# Substitutions in a minibinder against a Mesorhizobium YbhB/YbcL protein

The target is a YbhB/YbcL family Raf kinase inhibitor-like protein from an unclassified Mesorhizobium.

Target sequence: MAFTLTSPAFQNGQPIPDRHARRGDNLSPFLEWSDPPPGTRSYVLVMEDTDAPSQASRHWVVYDIGGDRRHLAEGRSSKARTEDLPHGFNDFGNLHYDGPDLHPGYKPHTYRFRLAALGIANLPIGPEPDALVVWQAARENMLGEAELIGTYG

Starting binder sequence: SLEEAIAGRDEYFDELQAELEVLNDKFENAKSPEDEERYRAAIYELNAIRNQFEQDFKAWLAEQQQ

Predicted structure:
């Protein structure tokens, strides 16, 4: 059984709907996962633009997602609804989701949603961390990782 | 008219989004496994409808603007 990350909004490798783009409604997508590694106590989620420069690639950084969770509802990381779900700074300078931000006619970009399952309940980091701090701490405690790929553009 | 079609789509998407917000809240607060699964199924069904309509509307729009 494989640790799997999916969304009803798009199939793996397929276009992300405009409602989840920054120029659309900027809504965080509904995400669901199954079959986490045994011993999972929490999760970290990072969304990356694989075609962007490294300092401008991260769109969504969430940590200390409870180990019993199996989903994030649509809009859960949109600006007004991030209370009680710790976020790190994305590369737009925000503590929430910011979707793909490409003008029409640009070459499509590939976005990776990476969900790390951790053996600890809370990352040993300070408040309002940047994405690199979050992901480095996650890698030190990772039991497994699931991935979902979307495109936009 | 094209403008009327776009406005109708936007209104329909607003209605679907509002319905999904209600379903997401019910799903988050479900008190039984049966209710949780029922709301999840409804969320997936409504997303499938929204995705299909979006695909169909984009295809229609592209045909109008060739």
């Amino acid at each position: 059984m494989a640790f799997t990350l999916t969304s009803p909004a798009f199939q793996n490798g397929q276009p992300i709907p405009d409602r989840h783009a920054r120029r659309g409604d900027n809504l965080s997508p509904f995400l669901e996962w199954s079959d986490p590694p045994p011993g999972t106590r929490s999760y970290v989620l990072v969304m990356e633009d694989t075609d962007a420069p490294s300092q401008a690639s991260r769109h969504w950084v969430v940590y200390d997602i409870g180990g019993d969770r199996r989903h994030l509802a649509e809009g859960r990381s949109s600006k007004a609804r991030t209370e009680d779900l710790p976020h790190g700074f994305n590369d737009f300078g925000n503590l929430h989701y910011d979707g793909p931000d490409l003008h029409p006619g640009y070459k499509p970009h590939t976005y990776r949603f990476r969900l790390a399952a951790l053996g600890i309940a809370n990352l040993p980091i300070g408040p309002e961390p940047d994405a690199l701090v979050v992901w480095q701490a996650a890698r030190e405690n990772m039991l497994g990782e699931a991935e979902l790929i979307g495109t936009y553009g | 008219s094209l403008e009327e079609a776009i406005a109708g789509r936007d209104e329909y998407f607003d209605e679907l989004q509002a319905e999904l917000e209600v379903l997401n809240d019910k799903f988050e607060n479900a008190k039984s496994p049966e209710d949780e699964e029922r709301y999840r199924a409804a969320i997936y069904e409504l997303n499938a409808i929204r995705n299909q309509f979006e695909q169909d509307f984009k295809a229609w729009l592209a045909e109008q603007q060739q």

All structures and effects described here are computed by a model and have not been verified by measurement.

## Glutamate 54 to isoleucine

What happens when Glu54, in the binder's second helix, becomes isoleucine?

Result: Predicted affinity decreases sharply against the starting design, which is the first reference. Glu54 forms a salt bridge with the target's Arg19 while sitting near its like-charged Asp18. Isoleucine removes that repulsion, but probably makes a poor neighbour for two charged residues. The model cannot place the variant reliably, so its new contacts are unknown.

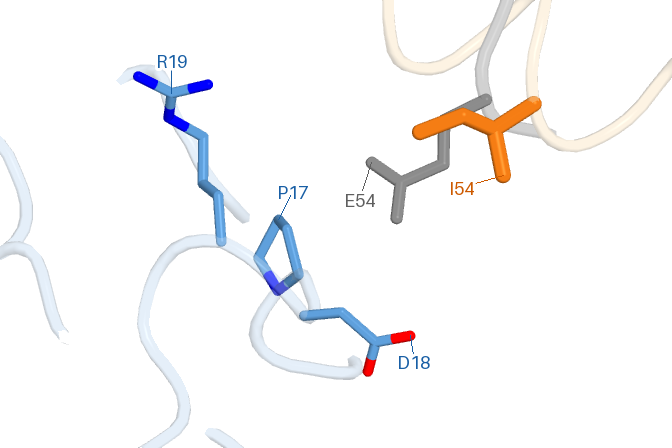
Glutamate 54 (gray) to isoleucine (orange), with the target's Pro17, Asp18 and Arg19 in blue. These views use one predicted model apiece and draw its polar contacts as dashes; the text goes by what most predictions agree on, which may be fewer bonds.

## Isoleucine 43 to methionine

How does methionine fare in place of Ile43 in the same helix?

Result: Predicted affinity decreases. Ile43 rests against the target's Phe30. Methionine is also hydrophobic, but its longer, more flexible chain may fit the ring less snugly. No dependable structure of the variant is available to confirm this.

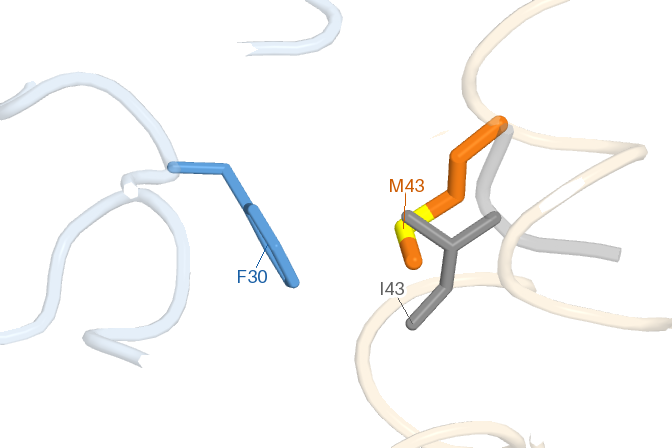
Isoleucine 43 to methionine, beside the target's Phe30.

## Glutamate 54 to lysine

What does reversing the charge at binder position 54 do?

Result: Lysine decreases predicted affinity, though less than isoleucine does. It cannot pair with the target's Arg19 as glutamate does. Attraction to the neighbouring Asp18 might soften the loss, but the variant's placement is too uncertain to tell.

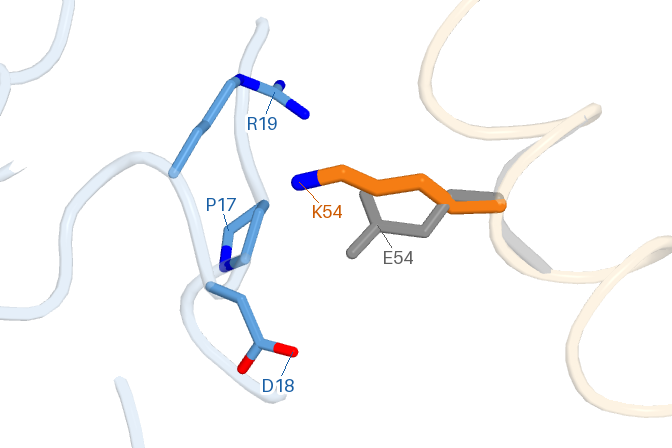
Glutamate 54 to lysine, overlaid on the reference pose near the target's Pro17, Asp18 and Arg19.

## Arginine 40 to asparagine

What if Arg40, early in the binder's second helix, becomes asparagine?

Result: There is a large decrease in predicted affinity. Arg40 lies against the target's Glu32 and forms a salt bridge with it. Short, neutral asparagine probably lacks both the reach and the charge for that role, and the model settles on no clear binding arrangement.

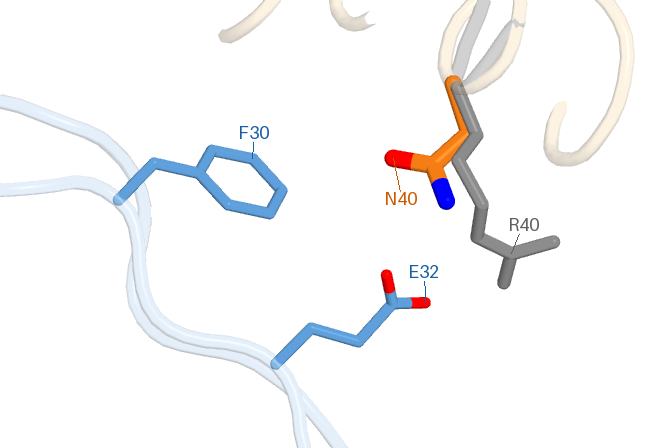
Arginine 40 to asparagine, overlaid on the reference pose near the target's Phe30 and Glu32.

## Asparagine 51 to tyrosine

How does the binder respond to tyrosine at position 51 of its second helix?

Result: Predicted affinity decreases. Asn51 hydrogen bonds to the target's Arg19 and to the backbone of its Pro8 and Ala9. A bulky ring is unlikely to reproduce the small amide's geometry, although where the tyrosine ends up remains unresolved.

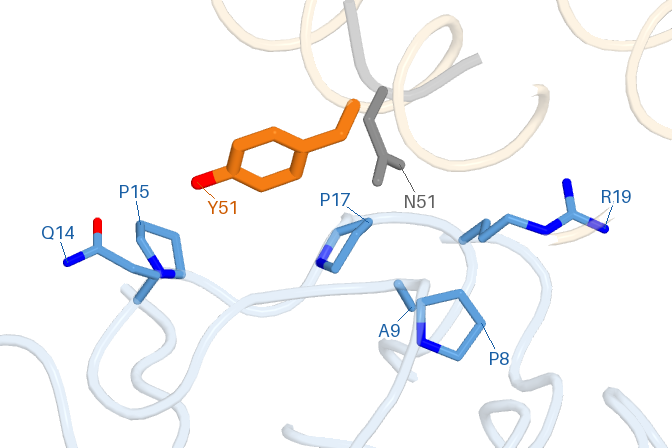
Asparagine 51 to tyrosine, among target residues including Pro8, Ala9, Pro17 and Arg19.

## Arginine 40 to leucine

What does leucine do in place of the binder's Arg40?

Result: It decreases predicted affinity, less severely than asparagine. Neither can keep the salt bridge to the target's Glu32. Leucine may preserve some of arginine's packing, but the modelled complex is too doubtful to show it.

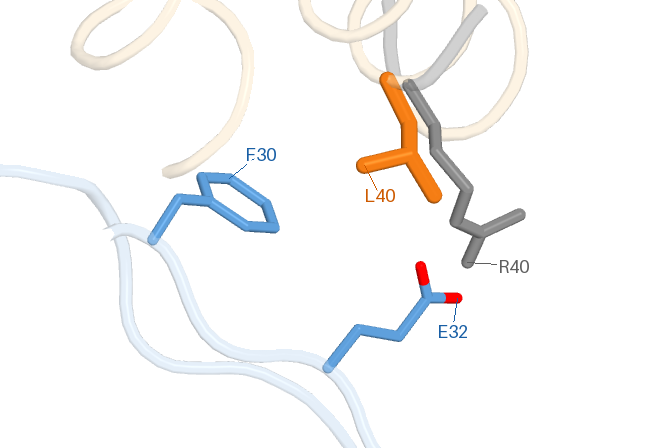
Arginine 40 to leucine, with the target's Phe30 and Glu32.

## Glutamate 28 to serine

What follows from changing Glu28, in the binder's first helix, to serine?

Result: A decrease in predicted affinity follows. Glu28 leans on the target's His71. Serine may be too short to do so, and it is generally less favorable in a helix. Its own contacts cannot be assigned with confidence.

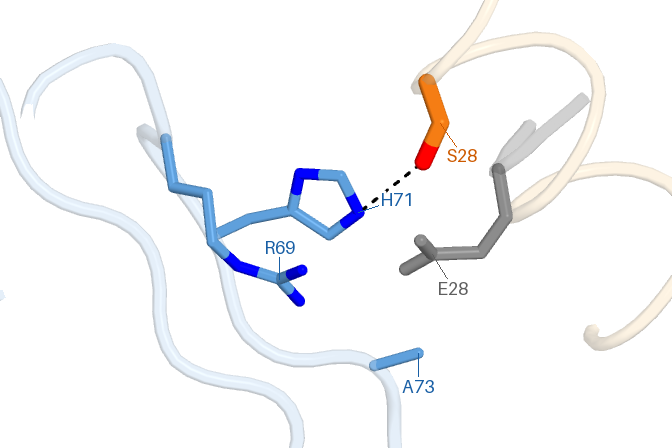
Glutamate 28 to serine, near the target's Arg69, His71 and Ala73.

## Glutamate 54 to glutamine

How does glutamine, a neutral counterpart of glutamate, perform at binder position 54?

Result: Predicted affinity decreases steeply. Glutamine has nearly the same shape but cannot form the salt bridge to the target's Arg19, and no trustworthy complex emerges. Taken with isoleucine and lysine, this suggests that the carboxylate itself matters.

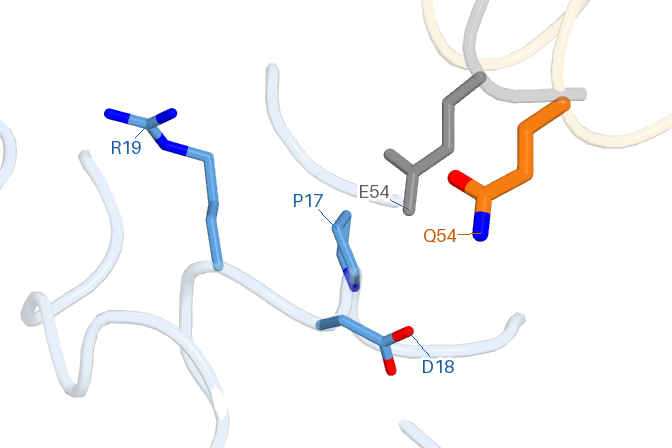
Glutamate 54 to glutamine, beside the target's Pro17, Asp18 and Arg19.

## Phenylalanine 27 to lysine

What happens when Phe27, in the binder's first helix, becomes lysine?

Result: The substitution greatly decreases predicted affinity. Phe27 nestles against the rings of the target's Phe30 and His71. The variant's binding mode is unclear, but holding a charge there would probably carry a cost in lost hydration.

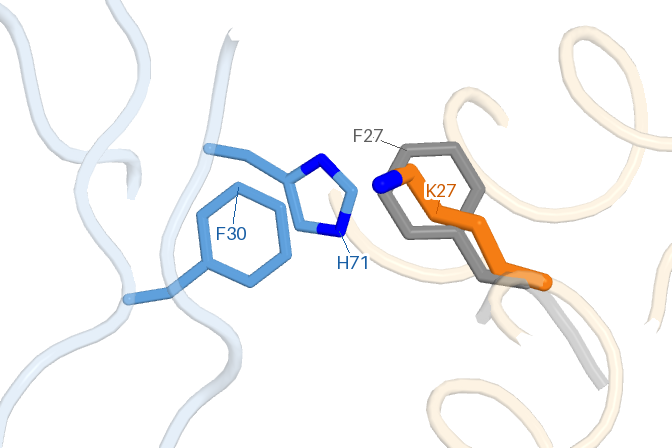
Phenylalanine 27 to lysine, overlaid on the reference pose with the target's Phe30 and His71.

## Phenylalanine 27 to arginine

And what does arginine do at the same position?

Result: Predicted affinity again decreases sharply. Arginine's flat tip can stack on rings, yet the model finds no convincing replacement for phenylalanine's contacts with the target's Phe30 and His71. This patch seems to prefer a nonpolar partner.

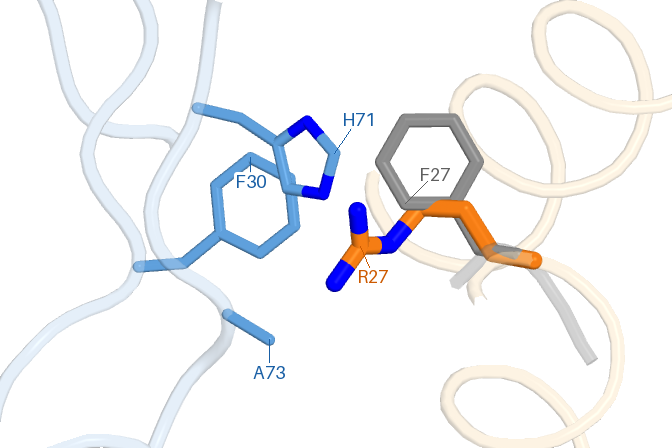
Phenylalanine 27 to arginine, overlaid on the reference pose with the target's Phe30, His71 and Ala73.

## Lysine 58 to tyrosine

What if Lys58, late in the binder's second helix, becomes tyrosine?

Result: Predicted affinity decreases. Lys58 forms a salt bridge with the target's Asp18, which neutral tyrosine cannot do. Losing that pair is a plausible cause, though the new geometry is uncertain.

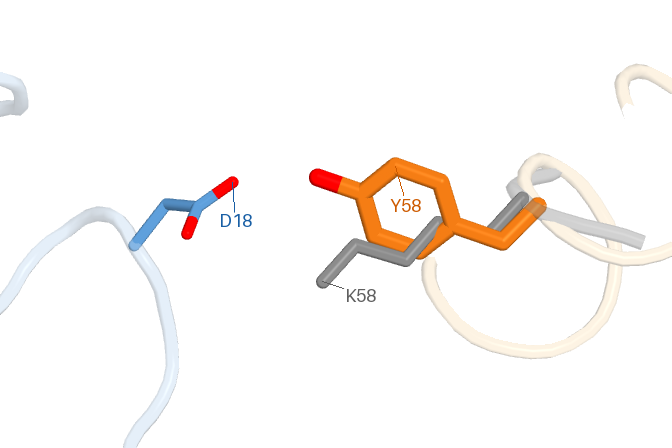
Lysine 58 to tyrosine, overlaid on the reference pose beside the target's Asp18.

## Phenylalanine 27 to glutamine

How does uncharged glutamine fare at binder position 27?

Result: The decrease in predicted affinity is large. The variant has no well-defined position on the target, so charge cannot be the whole problem with lysine and arginine. All three put a polar group where the reference offers a hydrophobic surface to the target's Phe30 and His71.

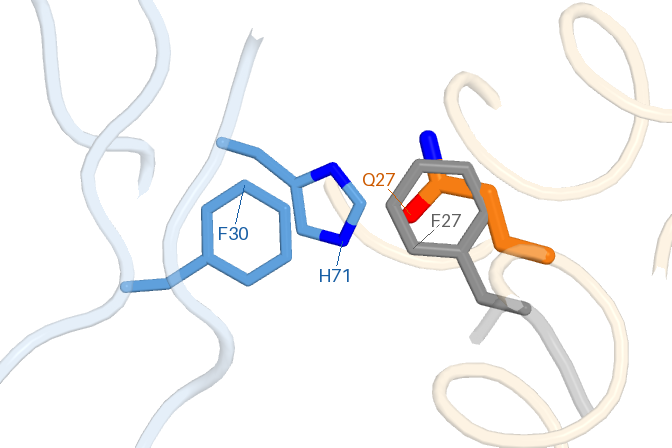
Phenylalanine 27 to glutamine, with the target's Phe30 and His71.

## Glutamate 28 to phenylalanine

What does an aromatic ring do in place of the binder's Glu28?

Result: Phenylalanine decreases predicted affinity. It could in principle take over the contact with the target's His71, but no reliable structure shows that. Since serine also falls short, glutamate's mix of length and charge may be what suits this site.

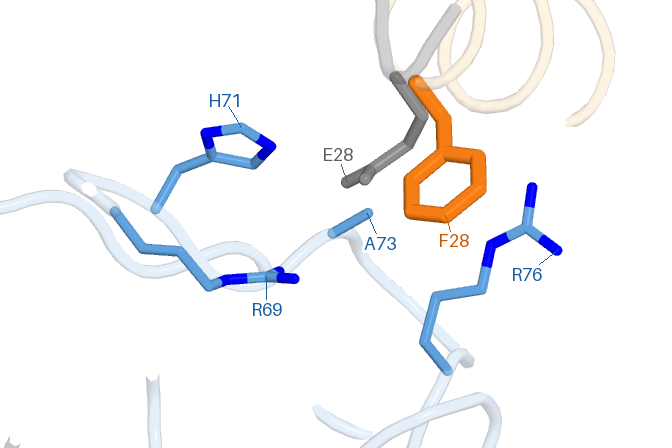
Glutamate 28 to phenylalanine, near the target's Arg69, His71, Ala73 and Arg76.

## Arginine 50 to methionine

What happens when Arg50, in the binder's second helix, becomes methionine?

Result: Predicted affinity is essentially unchanged, and the starting design remains the reference. Arg50 forms a salt bridge with the target's Glu74, but also presses against its like-charged Arg19. Methionine keeps the packing on Arg19 and drops both charge interactions. Elsewhere, the binder's Asn51 loses its hydrogen bond to the target's Pro8 backbone, and the binder's Glu54 loses its salt bridge to Arg19. Relief from repulsion may roughly offset these losses.

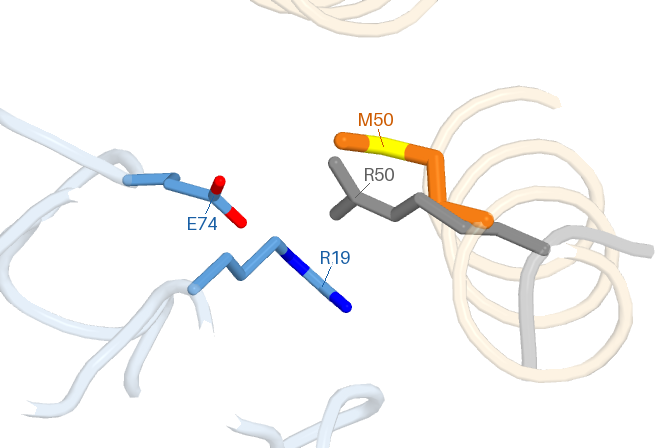
Arginine 50 to methionine, with the target's Arg19 and Glu74.

## Arginine 50 to tyrosine

How does tyrosine fare at that position?

Result: Predicted affinity increases, and this variant becomes the reference. Like methionine, tyrosine lies against the target's Arg19 without repelling it and gives up the salt bridge to Glu74. The binder's Asn51 and Glu54 also lose the same contacts as before. The contacts therefore do not explain tyrosine's advantage, though a flat ring may suit arginine's charged tip better than a flexible chain does.

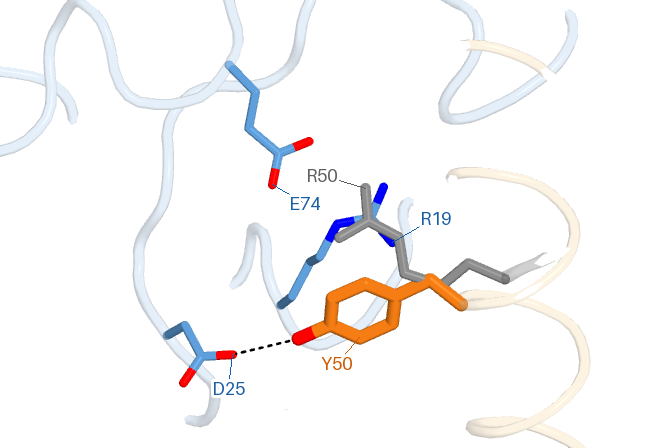
Arginine 50 to tyrosine, with the target's Arg19, Asp25 and Glu74.

## Phenylalanine 27 to methionine

With Tyr50 carried forward, what does methionine do at binder position 27?

Result: Predicted affinity holds about steady, and the reference keeps Phe27. Methionine touches the target's Phe30 and His71 as phenylalanine does, although a salt bridge between the binder's Glu21 and the target's Arg81 disappears. Hydrophobic character appears to matter more here than aromaticity, with the caveat that the polar substitutions were made without Tyr50.

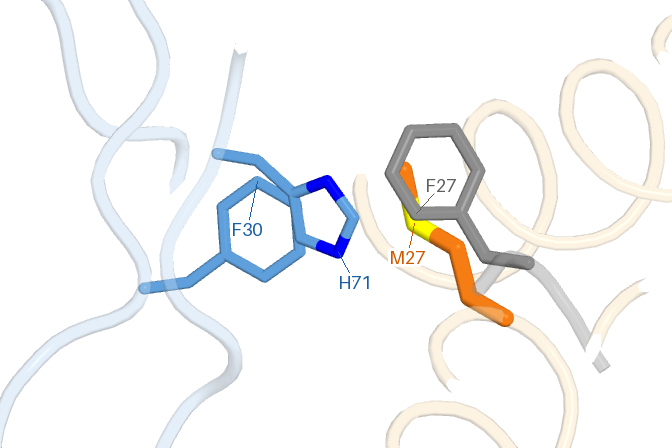
Phenylalanine 27 to methionine, beside the target's Phe30 and His71.

## Asparagine 24 to glutamine

What if Asn24, in the binder's first helix, is lengthened to glutamine?

Result: Predicted affinity increases greatly, making this variant the new reference. Asn24 touches only the target's Ala73. Gln24 keeps that contact, reaches the target's Phe30 and Glu74, and hydrogen bonds to the Glu74 backbone. One extra methylene group seems to bring the amide within range.

Other contacts may contribute too. The binder's Leu20 now meets the target's Glu74, while the binder's Glu54 gains a contact with the target's Pro17 and a hydrogen bond to its Arg19 backbone.

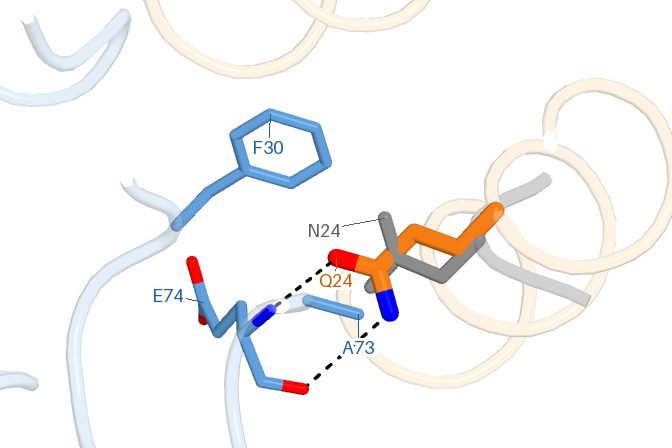
Asparagine 24 to glutamine, with the target's Phe30, Ala73 and Glu74.

## The final design

The best design combines arginine 50 to tyrosine with asparagine 24 to glutamine. Its predicted affinity is far higher than the starting design's, and its interface is modelled with confidence.

Final binder sequence: SLEEAIAGRDEYFDELQAELEVLQDKFENAKSPEDEERYRAAIYELNAIYNQFEQDFKAWLAEQQQ

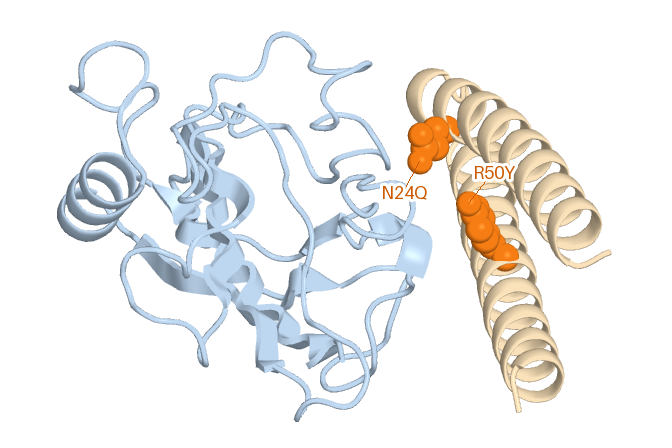
The final complex, with the target pale blue, the binder pale orange and the binder's substituted Gln24 and Tyr50 as orange spheres.

## What this target wants from a binder

On the binder's first helix, the predictions favor glutamine at 24, long enough to reach the target's Glu74 backbone, and phenylalanine or methionine at 27, against the target's Phe30 and His71. They also favor glutamate at 28, which in the final design hydrogen bonds to the target's His71 and forms a salt bridge with its Arg76.

On the second helix, they favor Arg40 and Lys58 opposite the target's Glu32 and Asp18, and Ile43 against its Phe30. Around the target's Arg19, the preferred binder residues are Tyr50, Asn51 and Glu54. In the final design, Tyr50 also hydrogen bonds to the target's Asp25, and Asn51 to its Arg19 and Ala9 backbone. Glu54 bonds to the backbone of the target's Asp18 and Arg19, so its value probably goes beyond the original salt bridge.

The predictions argue against polar or charged side chains at binder position 27, against removing the charges at 28, 40, 54 or 58, against methionine at 43, and against a bulky ring at 51.